# Mutating a minibinder against a DUF3846 protein

The target is a DUF3846 domain-containing protein from Mycobacteriaceae: MSLVKALVLTPYDQQLPNLPIVTIDTDNGGLRAIVGGWLEHIYGELGGDEVTVIVNEEGLKWGLPPNRLASSLIRELAPPEQSNLIGTAVVVGLKDDEYIDVTDQVIEWYRSVSQQ

The starting binder has 83 residues: MRRREERRRAYLQALFVLVVLLLSSMSGGEVVAGMNEDGEPEAYLETDDDAQVLDLDELVERHRSSPLYRSLMAAVERYFFRQ

In silico complex, binder last:
Amino acid sequence: MSLVKALVLTPYDQQLPNLPIVTIDTDNGGLRAIVGGWLEHIYGELGGDEVTVIVNEEGLKWGLPPNRLASSLIRELAPPEQSNLIGTAVVVGLKDDEYIDVTDQVIEWYRSVSQQ
Amino acid sequence: MRRREERRRAYLQALFVLVVLLLSSMSGGEVVAGMNEDGEPEAYLETDDDAQVLDLDELVERHRSSPLYRSLMAAVERYFFRQ
Repeated sequence: MSLVKALVLTPYDQQLPNLPIVTIDTDNGGLRAIVGGWLEHIYGELGGDEVTVIVNEEGLKWGLPPNRLASSLIRELAPPEQSNLIGTAVVVGLKDDEYIDVTDQVIEWYRSVSQQ
Repeated sequence: MRRREERRRAYLQALFVLVVLLLSSMSGGEVVAGMNEDGEPEAYLETDDDAQVLDLDELVERHRSSPLYRSLMAAVERYFFRQ
């Protein structure tokens, strides 16, 4: 059992009173449960910290909606990614090729864009 | 490709995610997303001694009248039932 706190970005315009943080059992298919299919990873750095954004590889086949918030995040990464992400996205940190809890840099990014 | 079945699966997946987000915002304990032995999404409450599988249908029924749950359901329904 490997529990990782993730920022979960959905395309459904829901309002929550707290940050959309979910604990995920990464050894027990928790990433697939949230993403809804096979995982596709986008890698980059934010503020010097490694980050991965994880989506359903087959999001278009599933008819999932575009995720504008997650797409804007990957444009902020180093190197920036111009792809348009589809469906629910999971954002976690990376260290030594292992998932770690979502970084404070990502949380700060989320707070800045959600205060618009 | 079965478009209707894929849309139903996408709807159920969206519900799972939003219910887990709701429970995580309301719970005093650690709500964890995973999968059961049949490969179906499952949520459980993690404690120091145990992991207790949550009955999502019962929790949804218990909270279906809450303003937060209604708001989340409206967001999902707006996307999936516009047509």

The binder's first strand hydrogen-bonds to the backbone of target T23, D25 and N28. Its first helix lies across target Y12, L16, P20, V22 and I34, and its third helix meets the target loop from Y12 to P17. All structures and binding effects here, however plausible, are computed rather than measured.

Each round mutates the best design so far, the parent. Residues belong to the binder unless marked as the target's.

## Round 1: E6D, A14S, S25T

In the first helix, E6 grazes target K61 and W62, A14 rests against target Y12, and the S25 backbone hydrogen-bonds to target N18. These mutations make no clear difference to predicted binding, so the parent stays. S14 adds a hydrogen bond to target Y12 while T25 loses the one to target N18, possibly an even trade.

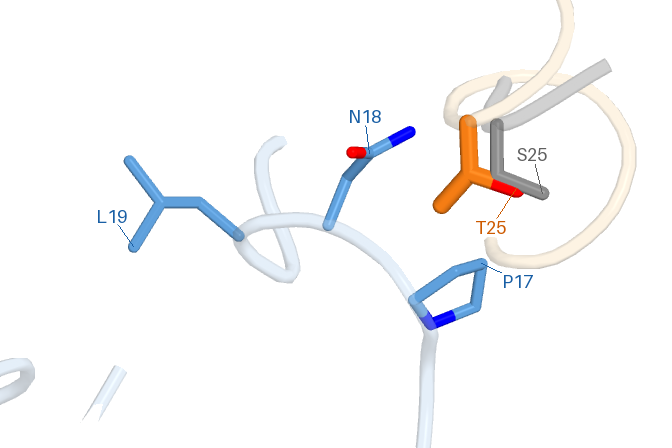
S25T beside target P17, N18 and L19, with the old side chain gray, the new one orange and target residues blue. Each close-up shows one of several predicted models, with close polar atoms joined by dashes; only those that persist from model to model count as bonds in the text.

## Round 2: L21I, A33F, P41D

L21 contacts target L16, P20 and V22. In the strands, A33 pairs with target T23 and D25 and touches target I34, while P41 meets target A33. Carrying these mutations, the binder is predicted to bind far worse than the parent. No reliable bound arrangement emerges. Phenylalanine may crowd the strand pairing, though its effect is not isolated.

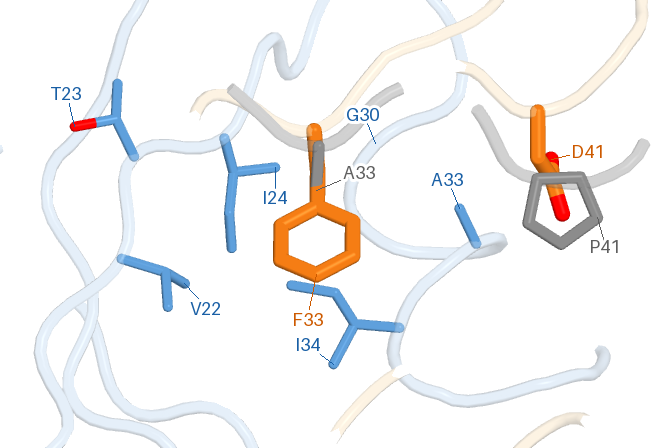
A33F and P41D near target T23, A33 and I34.

## Round 3: M1Y, R9L, P41H

M1 has no lasting target contact, R9 brushes target W62, and P41 sits against target A33. Next to the parent, this variant is modelled as binding worse. L9 settles against target W62, and both H41 and Q13 hydrogen-bond to the target A33 backbone. These gains don't explain the decline; perhaps proline helps shape the second strand.

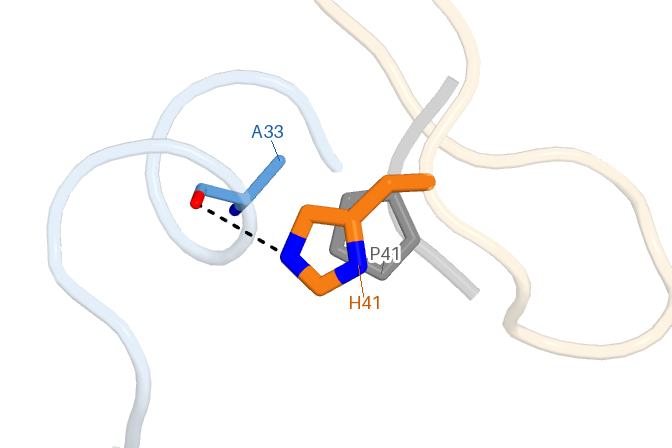
P41H beside target A33.

## Round 4: Y79H

Y79, in the third helix, touches target Y12 and P65. The mutation is expected to leave the binder about as able to bind, and is not kept. Histidine retains target P65 and swaps the target Y12 contact for a hydrogen bond to the target G63 backbone, which may compensate.

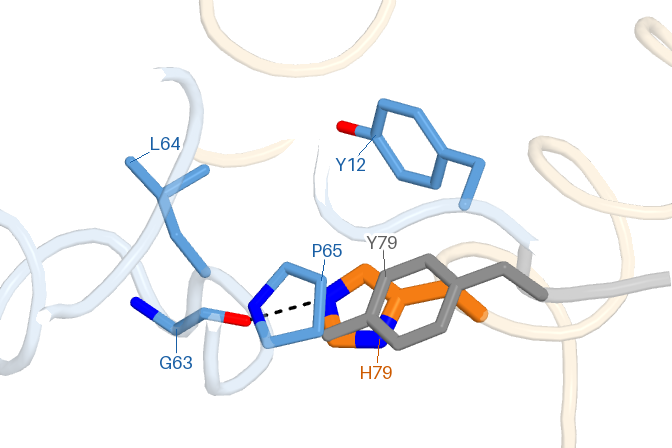
Y79H among target Y12, G63, L64 and P65.

## Round 5: L12R

L12 lies in the first helix without consistently touching the target. The mutation leaves predicted binding about the same, and the parent stays. Arginine finds no partner either, likely because this position points away from the interface.

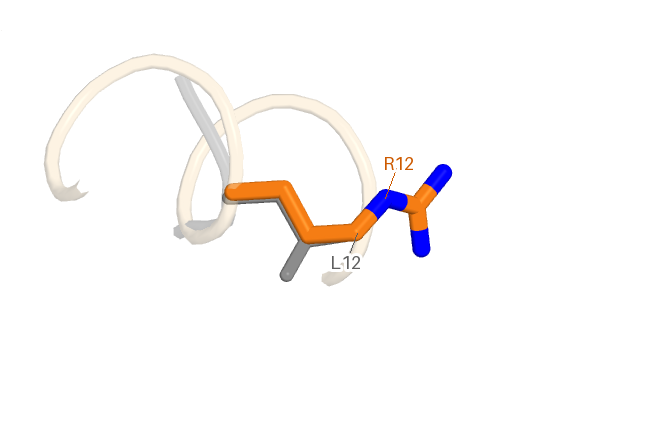
L12R, with no target residue near enough to draw.

## Round 6: F16N

F16, in the first helix, covers target A33 and I34. With F16N, the binder is predicted to bind worse than the parent. Asparagine holds neither contact, although F80 now reaches target L64. A small polar side chain probably cannot cover this hydrophobic patch.

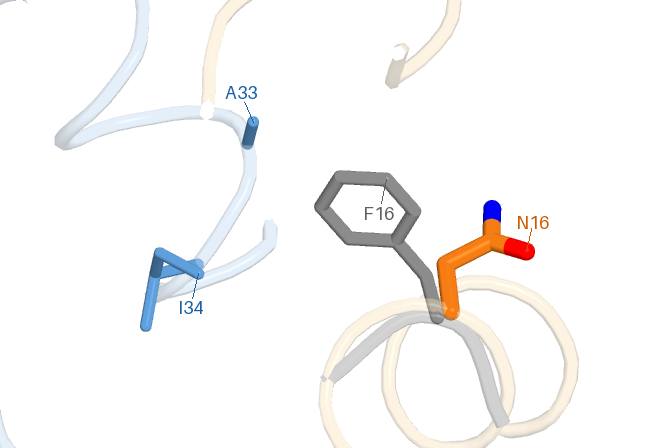
F16N beside target A33 and I34.

## Round 7: F16V, G34D, L72I

F16 contacts target A33 and I34, strand residue G34 skims target N28, G30 and A33, and L72 meets target Q14 and L16. Against the parent, computed binding is far worse. The complex is too uncertain to read contacts from. Lost hydrophobic bulk at 16 or a charge crowded in at 34 could contribute.

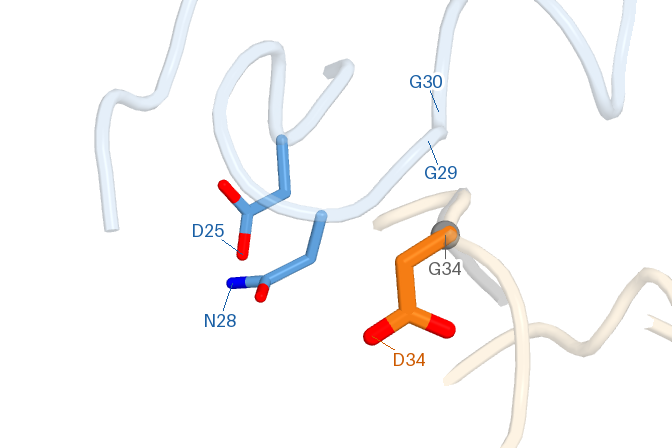
G34D near target D25, N28, G29 and G30.

## Round 8: R9L, E30Q, A75E

R9 grazes target W62, loop residue E30 forms a salt bridge with target K5 and a hydrogen bond with target T23, and A75 touches target Q14. The variant is expected to bind about as well, so the parent remains. Q30 keeps the hydrogen bond without the salt bridge, E75 approaches the like charge of target D13, and Y79 shifts from target Y12 to target L64. Firmer contact between L9 and target W62 may offset any cost.

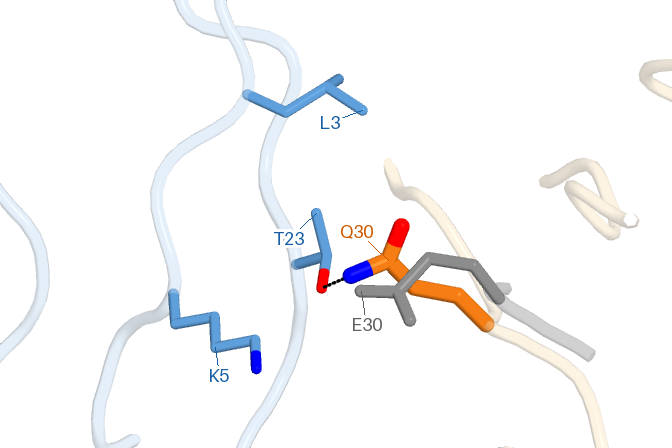
E30Q beside target L3, K5 and T23.

## Round 9: A14G, L21I, L72K

A14 touches target Y12, L21 target L16, P20 and V22, and L72 target Q14 and L16. Together the mutations leave modelled binding essentially unchanged, and none is kept. G14 nearly loses target Y12, but I21 finds target V8 while keeping target P20, and K72 forms a salt bridge with target D13. Gains and losses plausibly cancel.

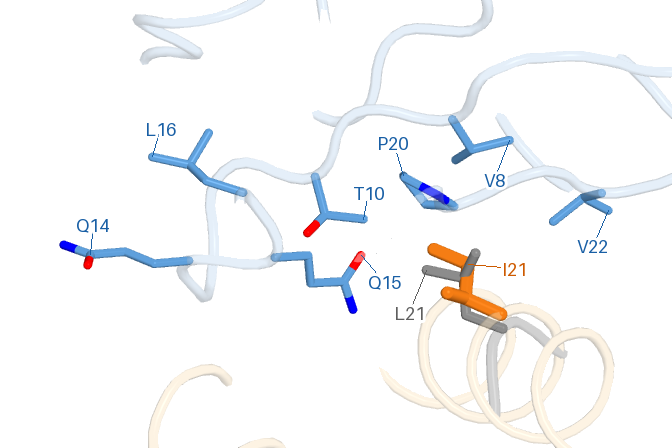
L21I among target V8, L16, P20 and V22.

## Round 10: G34S

G34, in the first strand, makes only glancing contact with target N28, G30 and A33. Carrying G34S, the binder is predicted to bind better, and becomes the new parent. Serine hydrogen-bonds to the target N28 backbone, while M35 gives up a bond to that residue but keeps its backbone pairing. A small hydroxyl seems to suit this tight, polar spot.

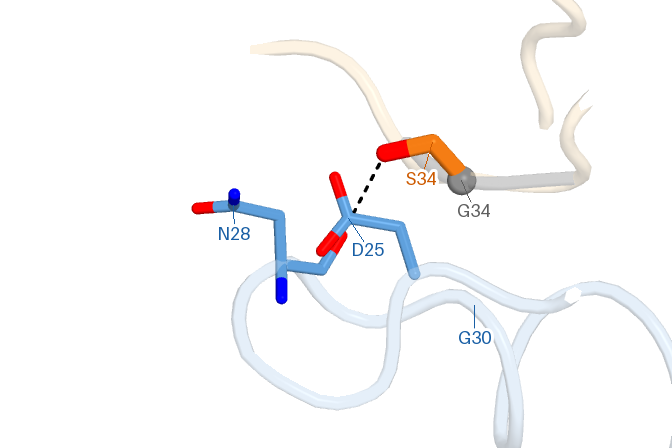
G34S beside target D25, N28 and G30.

## Round 11: R9H, G39F, L68E

In this parent, R9 leans on target W62, second-strand G39 has no regular partner, and L68 touches target P17. Compared with the parent, the variant has far worse predicted binding. No dependable complex is found. Replacing glycine might strain the fold, or glutamate might suit target P17 poorly.

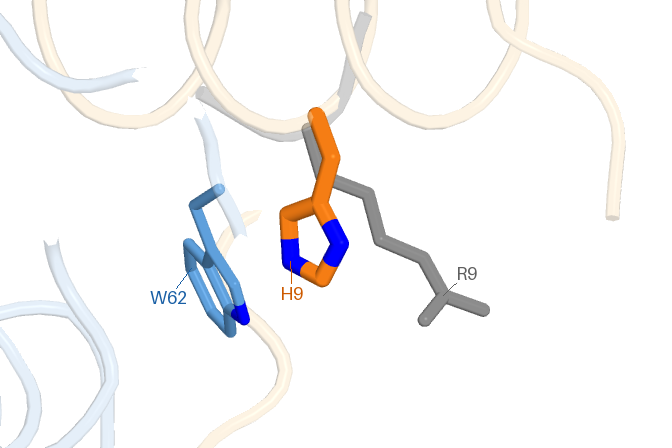
R9H beside target W62.

## Round 12: V32S

V32 lies against target strand residues L3, T23 and D25. The mutation is expected to leave the binder less able to bind. Serine retains only target T23, and S34 loses its hydrogen bond to target N28. Despite new contacts nearby, valine's branched nonpolar surface probably supports the paired strands better.

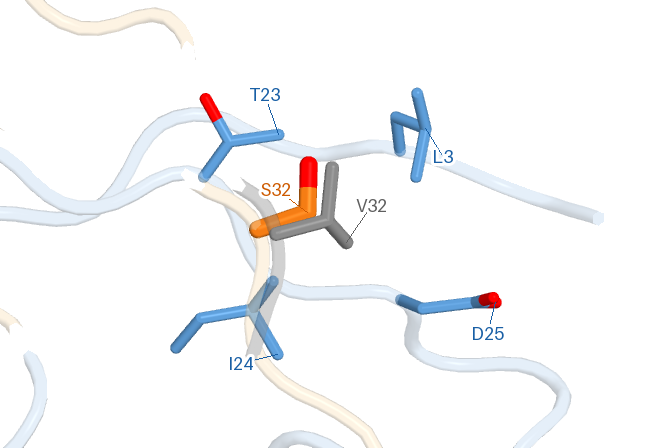
V32S against target L3, T23, I24 and D25.

## Round 13: Q13W, S24W, V31Q

Q13 hydrogen-bonds to the target I34 backbone and touches target G36. S24 skims target I21 and V22, and V31 skims target T23. These mutations make predicted binding far worse. The binder cannot be placed with confidence; the tryptophans may be too bulky where the first helix nears the target.

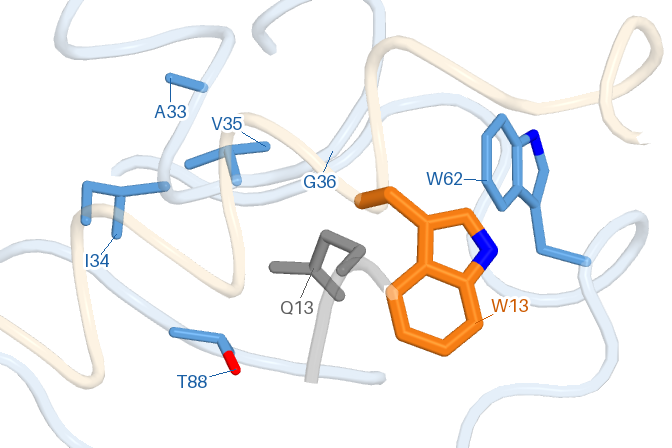
Q13W, laid onto the parent's pose, near target I34, G36 and W62.

## Round 14: A14V, P41H, F80M

A14 and F80 both contact target Y12, and P41 contacts target A33. With these mutations, the binder is modelled as binding far worse than the parent. V14 and H41 keep their partners, but M80 only brushes target Y12, R9 loses target W62, and V32 and Y44 lose contacts with target D25. Such scattered losses suggest that the whole binder shifts.

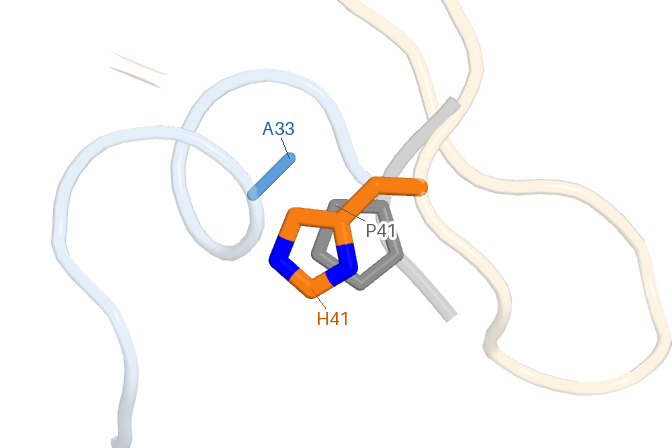
P41H next to target A33.

## Round 15: E6Q, M35Q, P41L

E6 grazes target K61 and W62. M35 pairs with target N28 and covers target G29, R32 and A33, the last shared with P41. Next to the parent, the variant is computed to bind worse. Q6 reaches target W62 and L41 keeps target A33, but Q35 loses target R32 and A33, and the S34 and Y44 hydrogen bonds disappear. Methionine and proline may together seat the strands against this target helix.

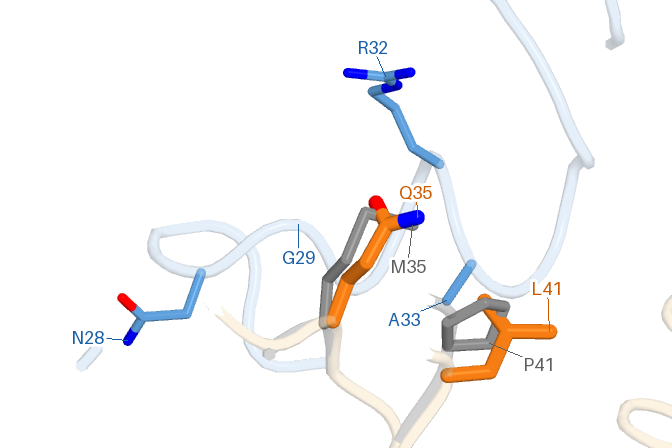
M35Q and P41L near target N28, G29, R32 and A33.

## Round 16: E6Y, A33V, L68I

E6 lies at the edge of target K61 and W62, A33 pairs with target T23 and D25 and touches target I34, and L68 meets target P17. The variant is expected to be just as able to bind, and is not kept. V33 preserves alanine's contacts, and Y6 hydrogen-bonds to target K61. Reduced contact at I68, L21 and V32 may cancel the gain.

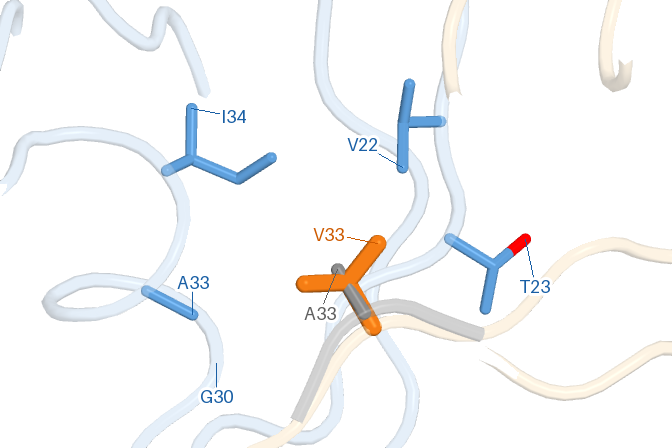
A33V among target V22, T23 and I34.

## Round 17: Q13R, L21F, M35N

Q13 bonds to the target I34 backbone, L21 nestles among target V8, L16, P20 and V22, and M35 covers target G29, R32 and A33. The mutations make computed binding far worse. With no trustworthy complex, the cause is open: positions 13 and 21 may be overfilled, or position 35 underfilled.

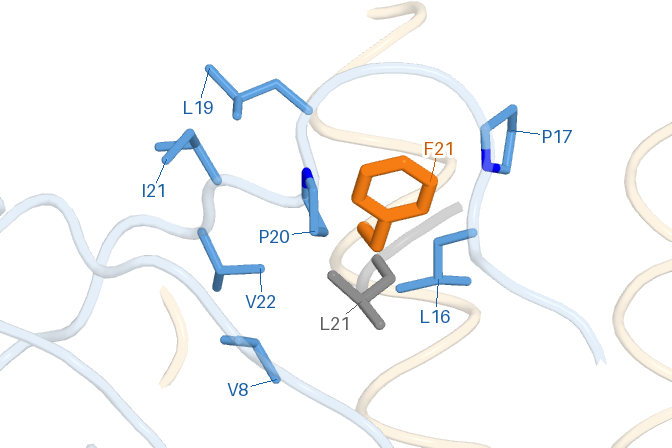
L21F among target V8, L16, P20 and V22.

## Round 18: R2P, S25Q, S27L

R2 and S27 have no persistent target contacts, while S25, late in the first helix, touches target N18 and bonds to it through its own backbone. Carrying these mutations, the binder is predicted to bind better, and all are carried forward. Q25 lies along target L16, P17 and N18 and hydrogen-bonds to the backbone of target N18 and L19. Its longer reach is a plausible cause, though P2 and L27 could act indirectly.

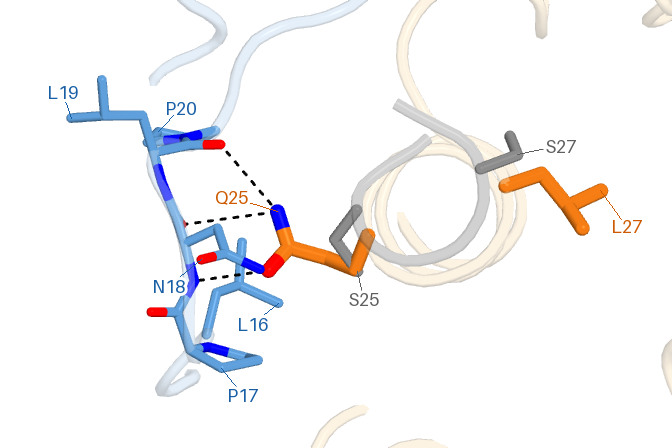
S25Q and S27L with the target loop from L16 to P20.

## Round 19: Q13H, L18M, V76M

In this parent, Q13 touches only target G36, L18 grazes target Q14, and third-helix V76 meets target Y12. The mutations are expected to leave the binder better able to bind, and are kept. H13 lies along target I34, V35 and G36 and hydrogen-bonds to the backbone of target A33, I34 and G36. M18 reaches target Y12 as M76 withdraws, and S34 loses the contact with target D25 that it gained last round. A compact polar ring may suit the exposed backbone at this target helix end, but its share is not isolated.

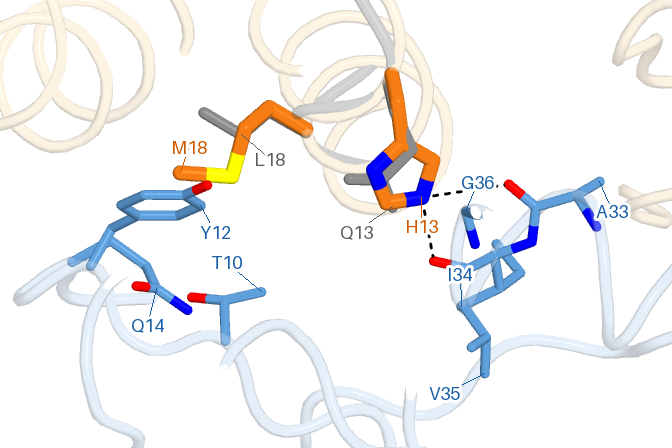
Q13H and L18M near target Y12, Q14, A33, I34 and G36.

## The resulting design

The best design carries R2P, Q13H, L18M, S25Q, S27L, G34S and V76M. Its interface is confidently modelled, and it is predicted to bind far better than the start.

Its sequence: MPRREERRRAYLHALFVMVVLLLSQMLGGEVVASMNEDGEPEAYLETDDDAQVLDLDELVERHRSSPLYRSLMAAMERYFFRQ

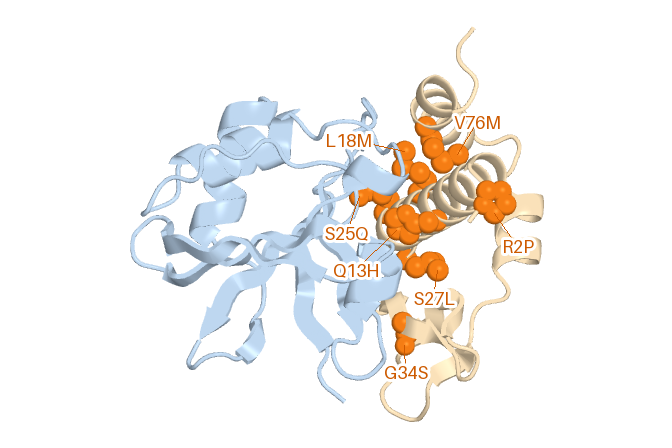
The final complex, with the target pale blue, the binder pale orange and side chains that differ from the start as orange spheres.

## What this target wants

The predictions favor a binder strand paired with target T23, D25 and N28. Single mutations support valine over serine at 32, and serine over glycine at 34. Position 33 accepts alanine or valine. M35 and P41 look worth keeping, since every variant replacing either fares worse, although always alongside other mutations.

On the first helix, they favor hydrophobic cover: F16 and V17 over target A33 and I34, and V20 and an aliphatic residue at 21 around target V8, P20 and V22. Flanking these, polar side chains that reach the target backbone, H13 and Q25, each belong to an improved combination. A14, M18, Y79 and F80 surround target Y12, while positions 6, 12, 30, 72 and 79 tolerate some change.

The predictions argue against small polar residues at 16 and 32. More tentatively, because the evidence comes from combined mutations, they disfavor tryptophan or arginine at 13, large aromatics at 21, 24 or 33, and acidic residues at 34, 41 or 68.